# Mutating a minibinder against an XRE family transcriptional regulator

The starting design is a 63-residue minibinder, two helices joined by a loop, that lies against a mostly helical surface of an XRE family transcriptional regulator. Every structure and outcome here is computed, by comparing predicted interfaces, and none is measured.

Target sequence: METTTKPRHIGRNISRIRELREMKQEALAQAIGVSQQTISTIENSETVEDERLQQIAKALGVSAEAIKNFSEESVINYFNSFYDNSGSQGQFGPVYNFNPIEKIIELYDKLVQAEKEKVAYLEKLLNNK

Starting design: SMNEELLRRAKKALSEIRDMIAKLDADDDDEDEEKQATLARLYKMREAAAGLILILEERVANQ

Here is the predicted structure of the unmutated complex.
């Protein structure tokens, strides 16, 4: 998947951001009016035309600058946007806005366990009629 | 390494989230308010877990 000396390329960043959104290549292709094969070619290219990059960024719900500057920090900020926060700090929504990924994983494990308990309860009710 | 352990944990979480969604989807009572609220949270958690895995796969590949 990756080389030991990682080259930075825009197509790979597009692929990573698309997968973060759980979007198939076909869905991105449809959003910008191209074939799935065209998206595959773009994601294997180190550079992307600015106009095409703007279309892709709009379809992914991020800025073209975010795609160009994809990094661990920008992905963490991307996660924080999934919780629909206003960008303010100190509230529930921005609790994740400066946490290392280790802390995010620790919190995430607790959230998954809480949901497992709720699902087990619901499953019992639904199956017992 | 630390990154590999974190990746393993994120993958396990995604697998558990998918299992929970499948359990709730097997039931036909789509009007249950608690079920629908739980599914909504699980869908967001699934998206977040996939993103964590992608970040961590990059970190593992580059360590």

Both binder helices run along the target stretch from Ile101 to Leu126, surrounding its Tyr108. The second also reaches target Arg16, Leu20 and Phe79. Each design mutates the running best, initially this starting binder.

## Ile17 to Gln

Binder Ile17, in the first helix, rests against target Tyr108 and Val112. With Gln here, is the binder predicted to become less sticky? No, about equally sticky. Gln17 hydrogen-bonds to Tyr108, which may offset the lost nonpolar contact.

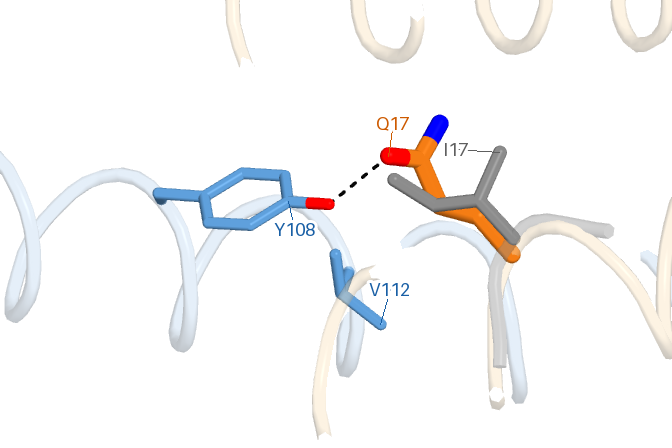
Binder Ile17 to Gln beside target Tyr108 and Val112, with the old side chain gray, the new one orange and target residues blue. In every panel, a dashed line is a polar contact in that particular model; the text counts only contacts that most of the models share.

## Asp27 to Ile

Asp27, in the binder's loop, touches target Leu126. Would Ile tighten or loosen the predicted grip? Tighten it, and this design becomes the running best. Ile27 meets target Glu123 as well as Leu126. A nonpolar side chain probably suits the leucine better, and it removes a negative charge near the glutamate.

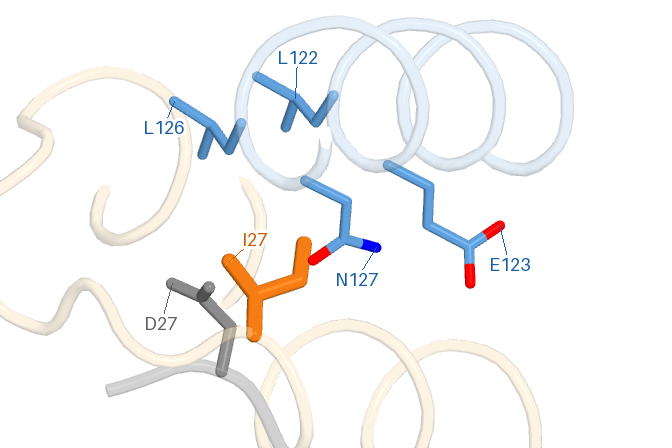
Asp27 to Ile, with target Leu122, Glu123, Leu126 and Asn127.

## Lys35 to Asp

Lys35, in the binder's second helix, only grazes target Leu122 and Leu126. Does Asp hurt predicted binding? Yes, it does, so Lys35 stays. Asp35 grazes only Leu122, while binder Leu24 loses contact with that leucine and binder Ile27 with target Glu123. Another negative charge near the acidic loop may unsettle this end of the binder.

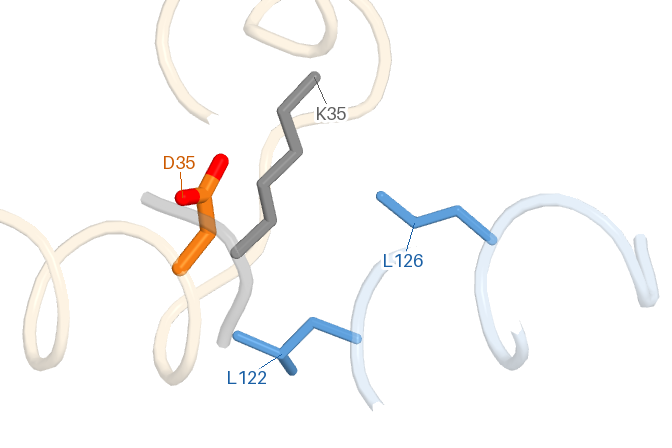
Lys35 to Asp, with target Leu122 and Leu126.

## Leu54 to Met and Glu57 to Asp

Farther along that helix, Leu54 lies against target Arg16 and Phe70, and Glu57 brushes Arg16. Would you expect Met54 and Asp57 to loosen the modelled hold? No, it is about the same. Met54 adds target Asn13 and Asp57 forms a salt bridge with Arg16, without evident benefit.

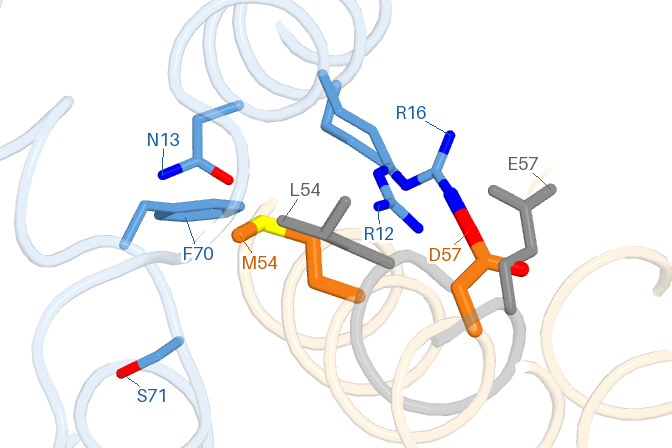
Leu54 to Met and Glu57 to Asp, with target Asn13, Arg16 and Phe70.

## Glu58 to Val and Asn62 to Asp

Near the binder's end, Glu58 skims target Lys6 and Arg12, and Asn62 skims Lys6. With Val58 and Asp62, is the binder predicted to be less sticky? No, similarly sticky. Val58 meets target Ile17, Leu20 and Arg21, and Asp62 pairs with Arg21. Losses elsewhere, including binder Leu54's contact with target Arg16, may cancel these gains.

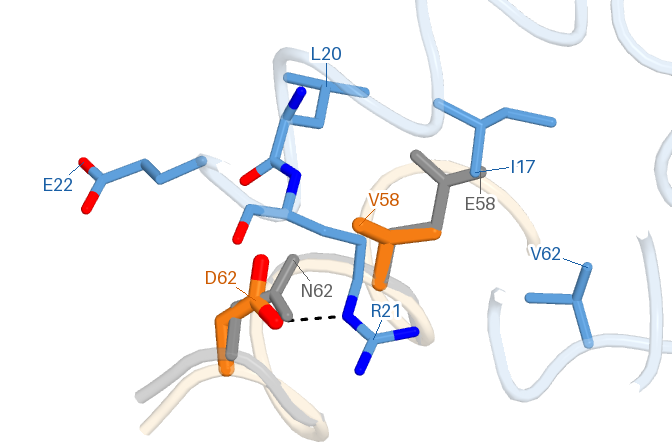
Glu58 to Val and Asn62 to Asp, with target Ile17, Leu20 and Arg21.

## Ile55 to Val

Ile55, in the second helix, sits against target Ser71, Glu72 and Val75. Would Val tighten or loosen the computed grip? Neither, likely. The shorter side chain merely brushes target Ile101, suggesting that the isoleucine's contacts contribute little.

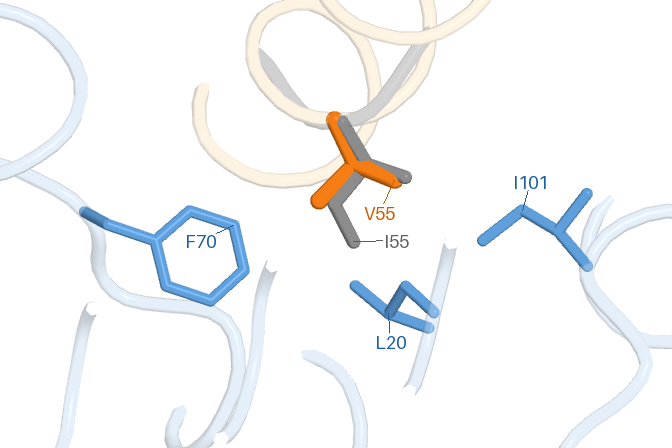
Ile55 to Val, with target Leu20, Phe70 and Ile101.

## Leu54 to Met

Binder Leu54 contacts target Arg16 and Phe70. Does Met alone hurt predicted binding? No, it is essentially unchanged. Met54 keeps Arg16 and trades Phe70 for target Leu20, plausibly an even exchange of nonpolar partners.

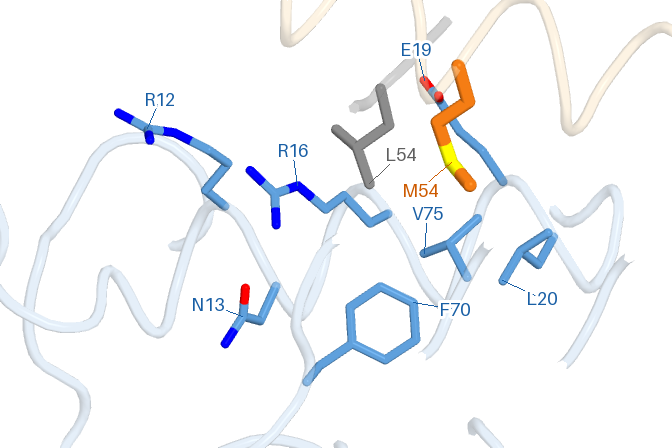
Leu54 to Met, with target Arg16, Leu20 and Phe70.

## Leu14 to Glu

Leu14, in the first helix, just reaches target Leu20. Would you expect Glu to loosen the predicted hold? No, it barely moves. Glu14 has no lasting target contact, so its charge can probably stay in water.

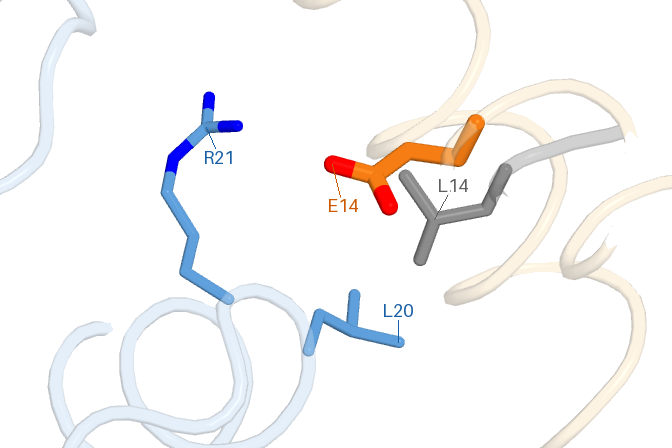
Leu14 to Glu, with target Leu20 and Arg21.

## Ala48 to Ile and Ile55 to Val

In the second helix, Ala48 touches target Tyr78 and Tyr108, and Ile55 touches target Ser71, Glu72 and Val75. With Ile48 and Val55, does the modelled binder become less sticky? No, about as sticky. Ile48 adds target Phe79 and Phe82, while Val55 exchanges Ser71 for target Ile101. Since Val55 alone is neutral, the extra aromatic contacts seem to bring little here.

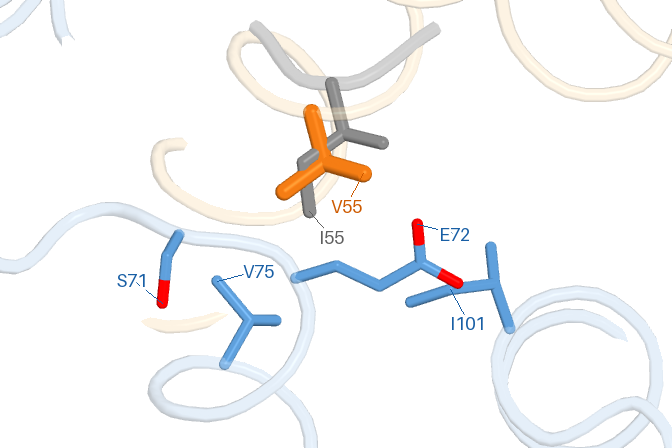
Ile55 to Val, with target Ser71, Glu72, Val75 and Ile101.

## Lys44 to Ile

Lys44, midway along the second helix, lightly touches target Tyr78. Would Ile tighten or loosen the predicted grip? Probably neither. Ile44 settles against target Tyr78 and Phe82, and the contacts do not explain why this fails to help.

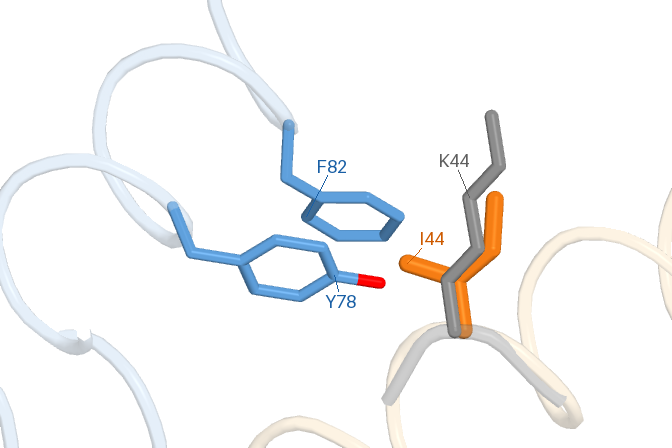
Lys44 to Ile, with target Tyr78 and Phe82.

## Asp29 to Asn

Loop residue Asp29 forms a salt bridge with target Lys129. Does Asn hurt computed binding? No, it stays much the same. Uncharged Asn29 gives up the bridge and grazes target Leu126. Water may screen the original charge pair, making it cheap to lose.

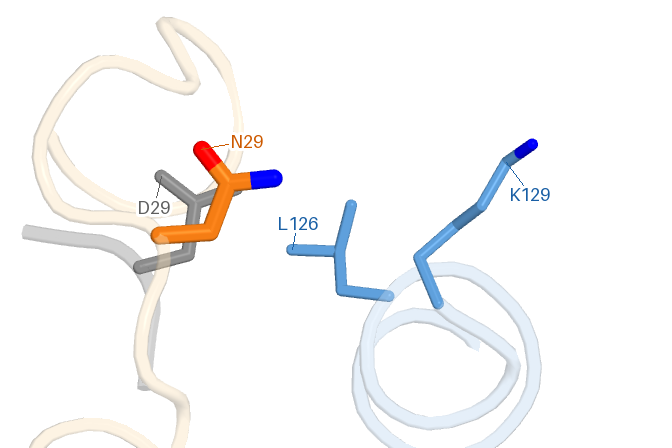
Asp29 to Asn, with target Leu126 and Lys129.

## Glu34 to Arg

Glu34, early in the second helix, touches target Leu122 and forms a salt bridge with target Lys118. Would you expect Arg to loosen the modelled hold? No, it is essentially unchanged. Arg34 only skims target Leu122, Leu125 and Leu126, so this bridge also appears dispensable.

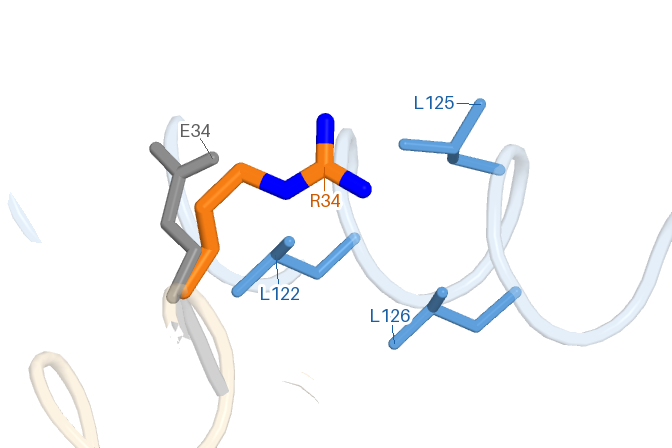
Glu34 to Arg, with target Leu122, Leu125 and Leu126.

## Arg18 to Asn and Leu54 to Met

Arg18, in the first helix, hydrogen-bonds to the backbone of target Leu20 and pairs with target Glu22. Binder Leu54 touches target Arg16 and Phe70. With Asn18 and Met54, is the binder predicted to be less sticky? No, roughly as sticky. Asn18 just brushes target Arg21, and Met54 keeps the leucine's partners, suggesting that the arginine's polar contacts are not essential.

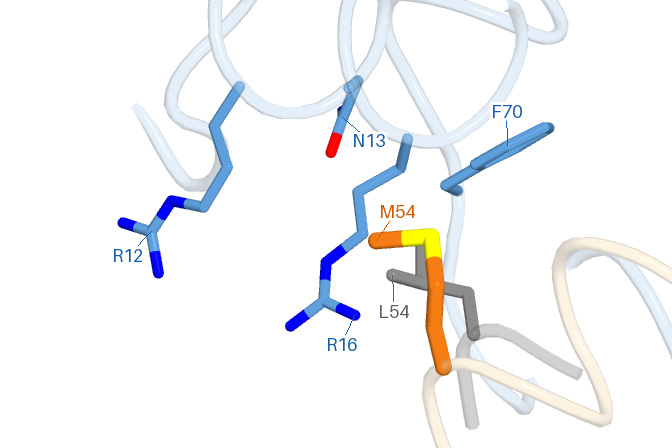
Leu54 to Met, with target Arg12, Asn13, Arg16 and Phe70.

## Ala50 to Ile

Ala50, in the second helix, lies against target Leu20 and Phe70. Would Ile tighten or loosen the predicted grip? Tighten it, so Ile50 joins Ile27 in the running best. It contacts target Ile17, Leu20 and Arg21, while binder Leu54 gains contact with target Ile17 and a backbone hydrogen bond to target Arg16. The larger nonpolar side chain likely fills space that alanine leaves open.

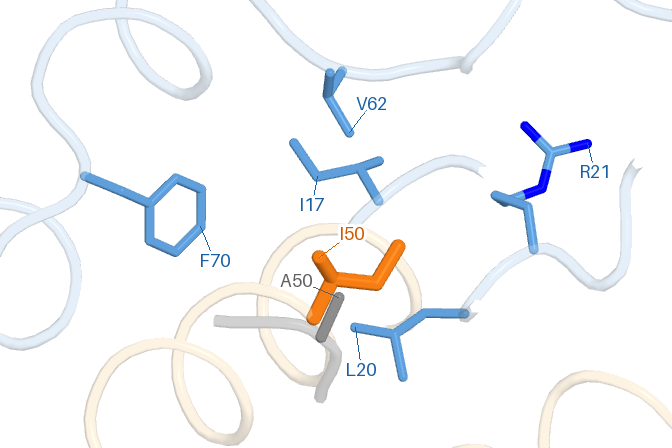
Ala50 to Ile, with target Ile17, Leu20, Arg21 and Phe70.

## Glu34 to Met

Binder Glu34 still pairs with target Lys118 and touches target Leu122. Does Met hurt predicted binding? No, it makes little difference. Met34 rests on target Tyr121 and Leu122. With Glu, Arg and Met all tolerated, this position seems undemanding.

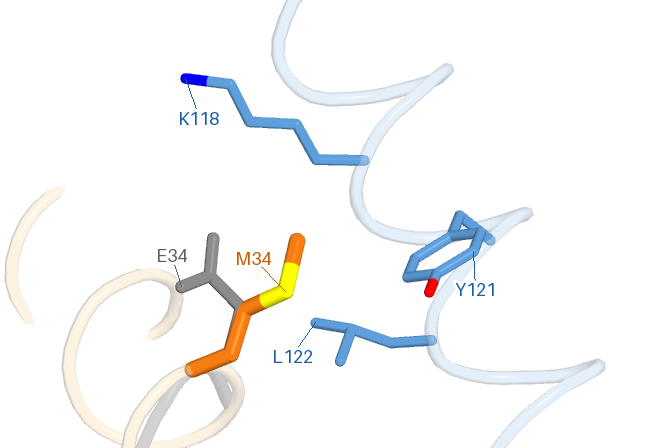
Glu34 to Met, with target Lys118, Tyr121 and Leu122.

## Glu47 to Ile

Glu47, in the second helix, reaches a target loop, touching its Val62 and hydrogen-bonding to the backbone and side chain of its Ser63. Would you expect Ile to loosen the computed hold? Yes, it loosens, and Glu47 is kept. Ile47 retains Val62, but its side chain cannot accept hydrogen bonds, the likely cause. Binder Leu54 also loses its backbone bond to target Arg16.

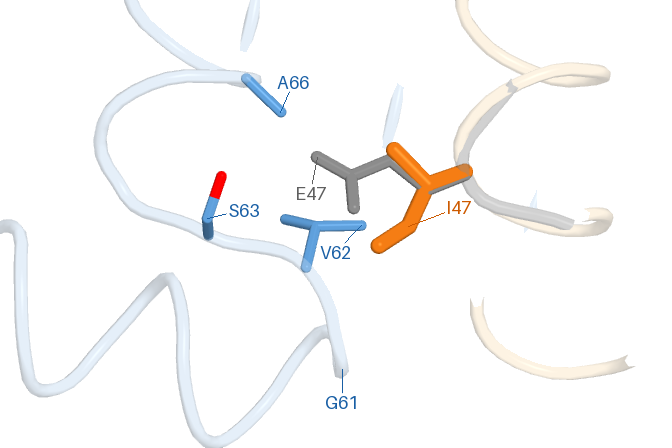
Glu47 to Ile, with target Gly61, Val62, Ser63 and Ala66.

## Asp32 to Tyr

Loop residue Asp32 touches target Leu126. With Tyr here, does the modelled binder become less sticky? No, about equally sticky. The ring spreads over target Leu122, Leu125 and Leu126, but the contacts leave the lack of gain unexplained.

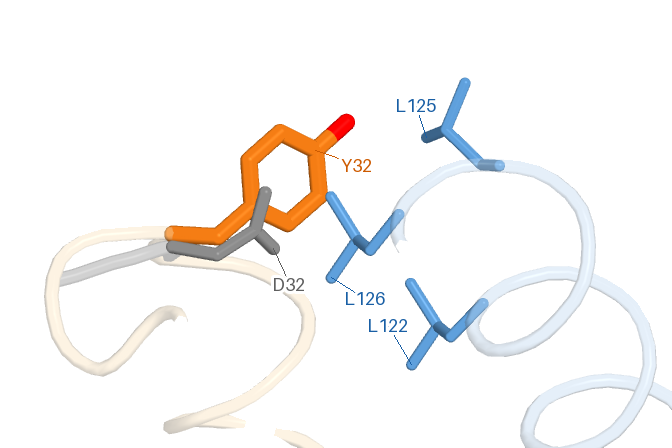
Asp32 to Tyr, with target Leu122, Leu125 and Leu126.

## Ala48 to Ile and Leu54 to Met

Binder Ala48 now touches target Tyr78 and Phe79. Binder Leu54 meets target Arg16, Ile17 and Phe70. Would Ile48 and Met54 tighten or loosen the predicted grip? Tighten it, and both are carried forward. Ile48 adds target Phe82 and Tyr108, and Met54 adds target Asn13. Binder Arg41 and Met45 also reach Phe82, though binder Ala49 loses its backbone hydrogen bond to Tyr108.

Fuller coverage of the aromatic patch may help, but neither mutation can take the credit alone. Both appear in earlier neutral designs, so the gain may depend on their pairing or on binder Ile50.

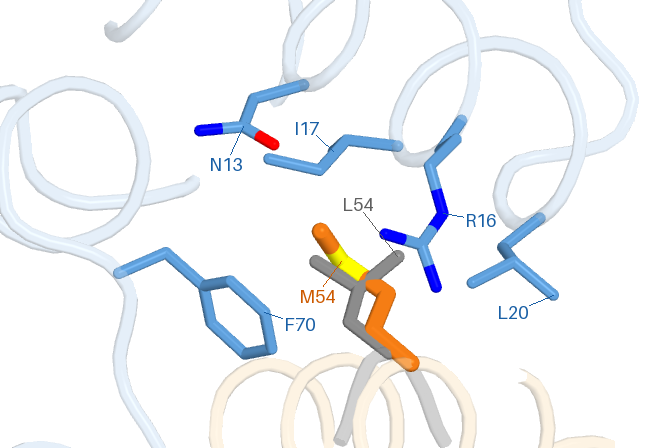
Leu54 to Met, with target Asn13, Arg16, Ile17 and Phe70.

## The resulting design

The overall best carries Asp27 to Ile, Ala48 to Ile, Ala50 to Ile and Leu54 to Met. It is predicted to bind far better than the start, with a confidently modelled interface.

Final design: SMNEELLRRAKKALSEIRDMIAKLDAIDDDEDEEKQATLARLYKMREIAIGLIMILEERVANQ

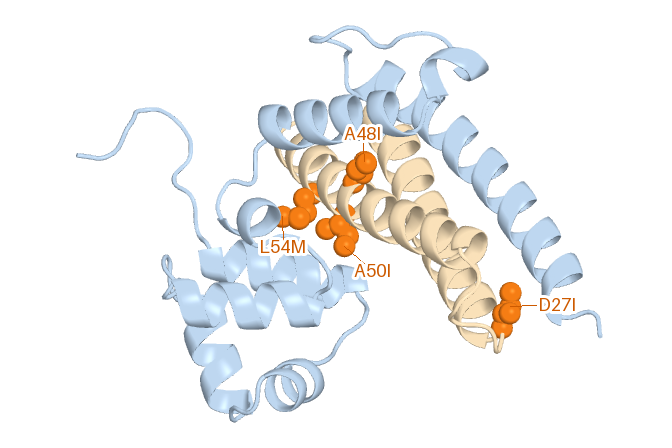
The whole final complex, with the target pale blue, the binder pale orange and side chains that differ from the start as orange spheres.

## What this target wants from a binder

The predictions favor sizeable nonpolar side chains at particular binder positions: Ile27 against target Leu126, Ile50 against target Ile17 and Leu20, and, as a pair, Ile48 among the target's aromatic rings with Met54 beside target Arg16 and Phe70. These extend a modelled core, left unmutated here, in which binder Met20, Leu24, Met45 and Leu52 line the target from Ile101 to Leu122.

They also favor keeping a hydrogen-bond acceptor, Glu, at binder position 47, facing target Ser63. Ile there and Asp at position 35 are the choices to avoid. Binder positions 14, 17, 29, 32, 34, 44 and 55 tolerate the mutations tried without predicted gain, so touching more of the target is not enough by itself.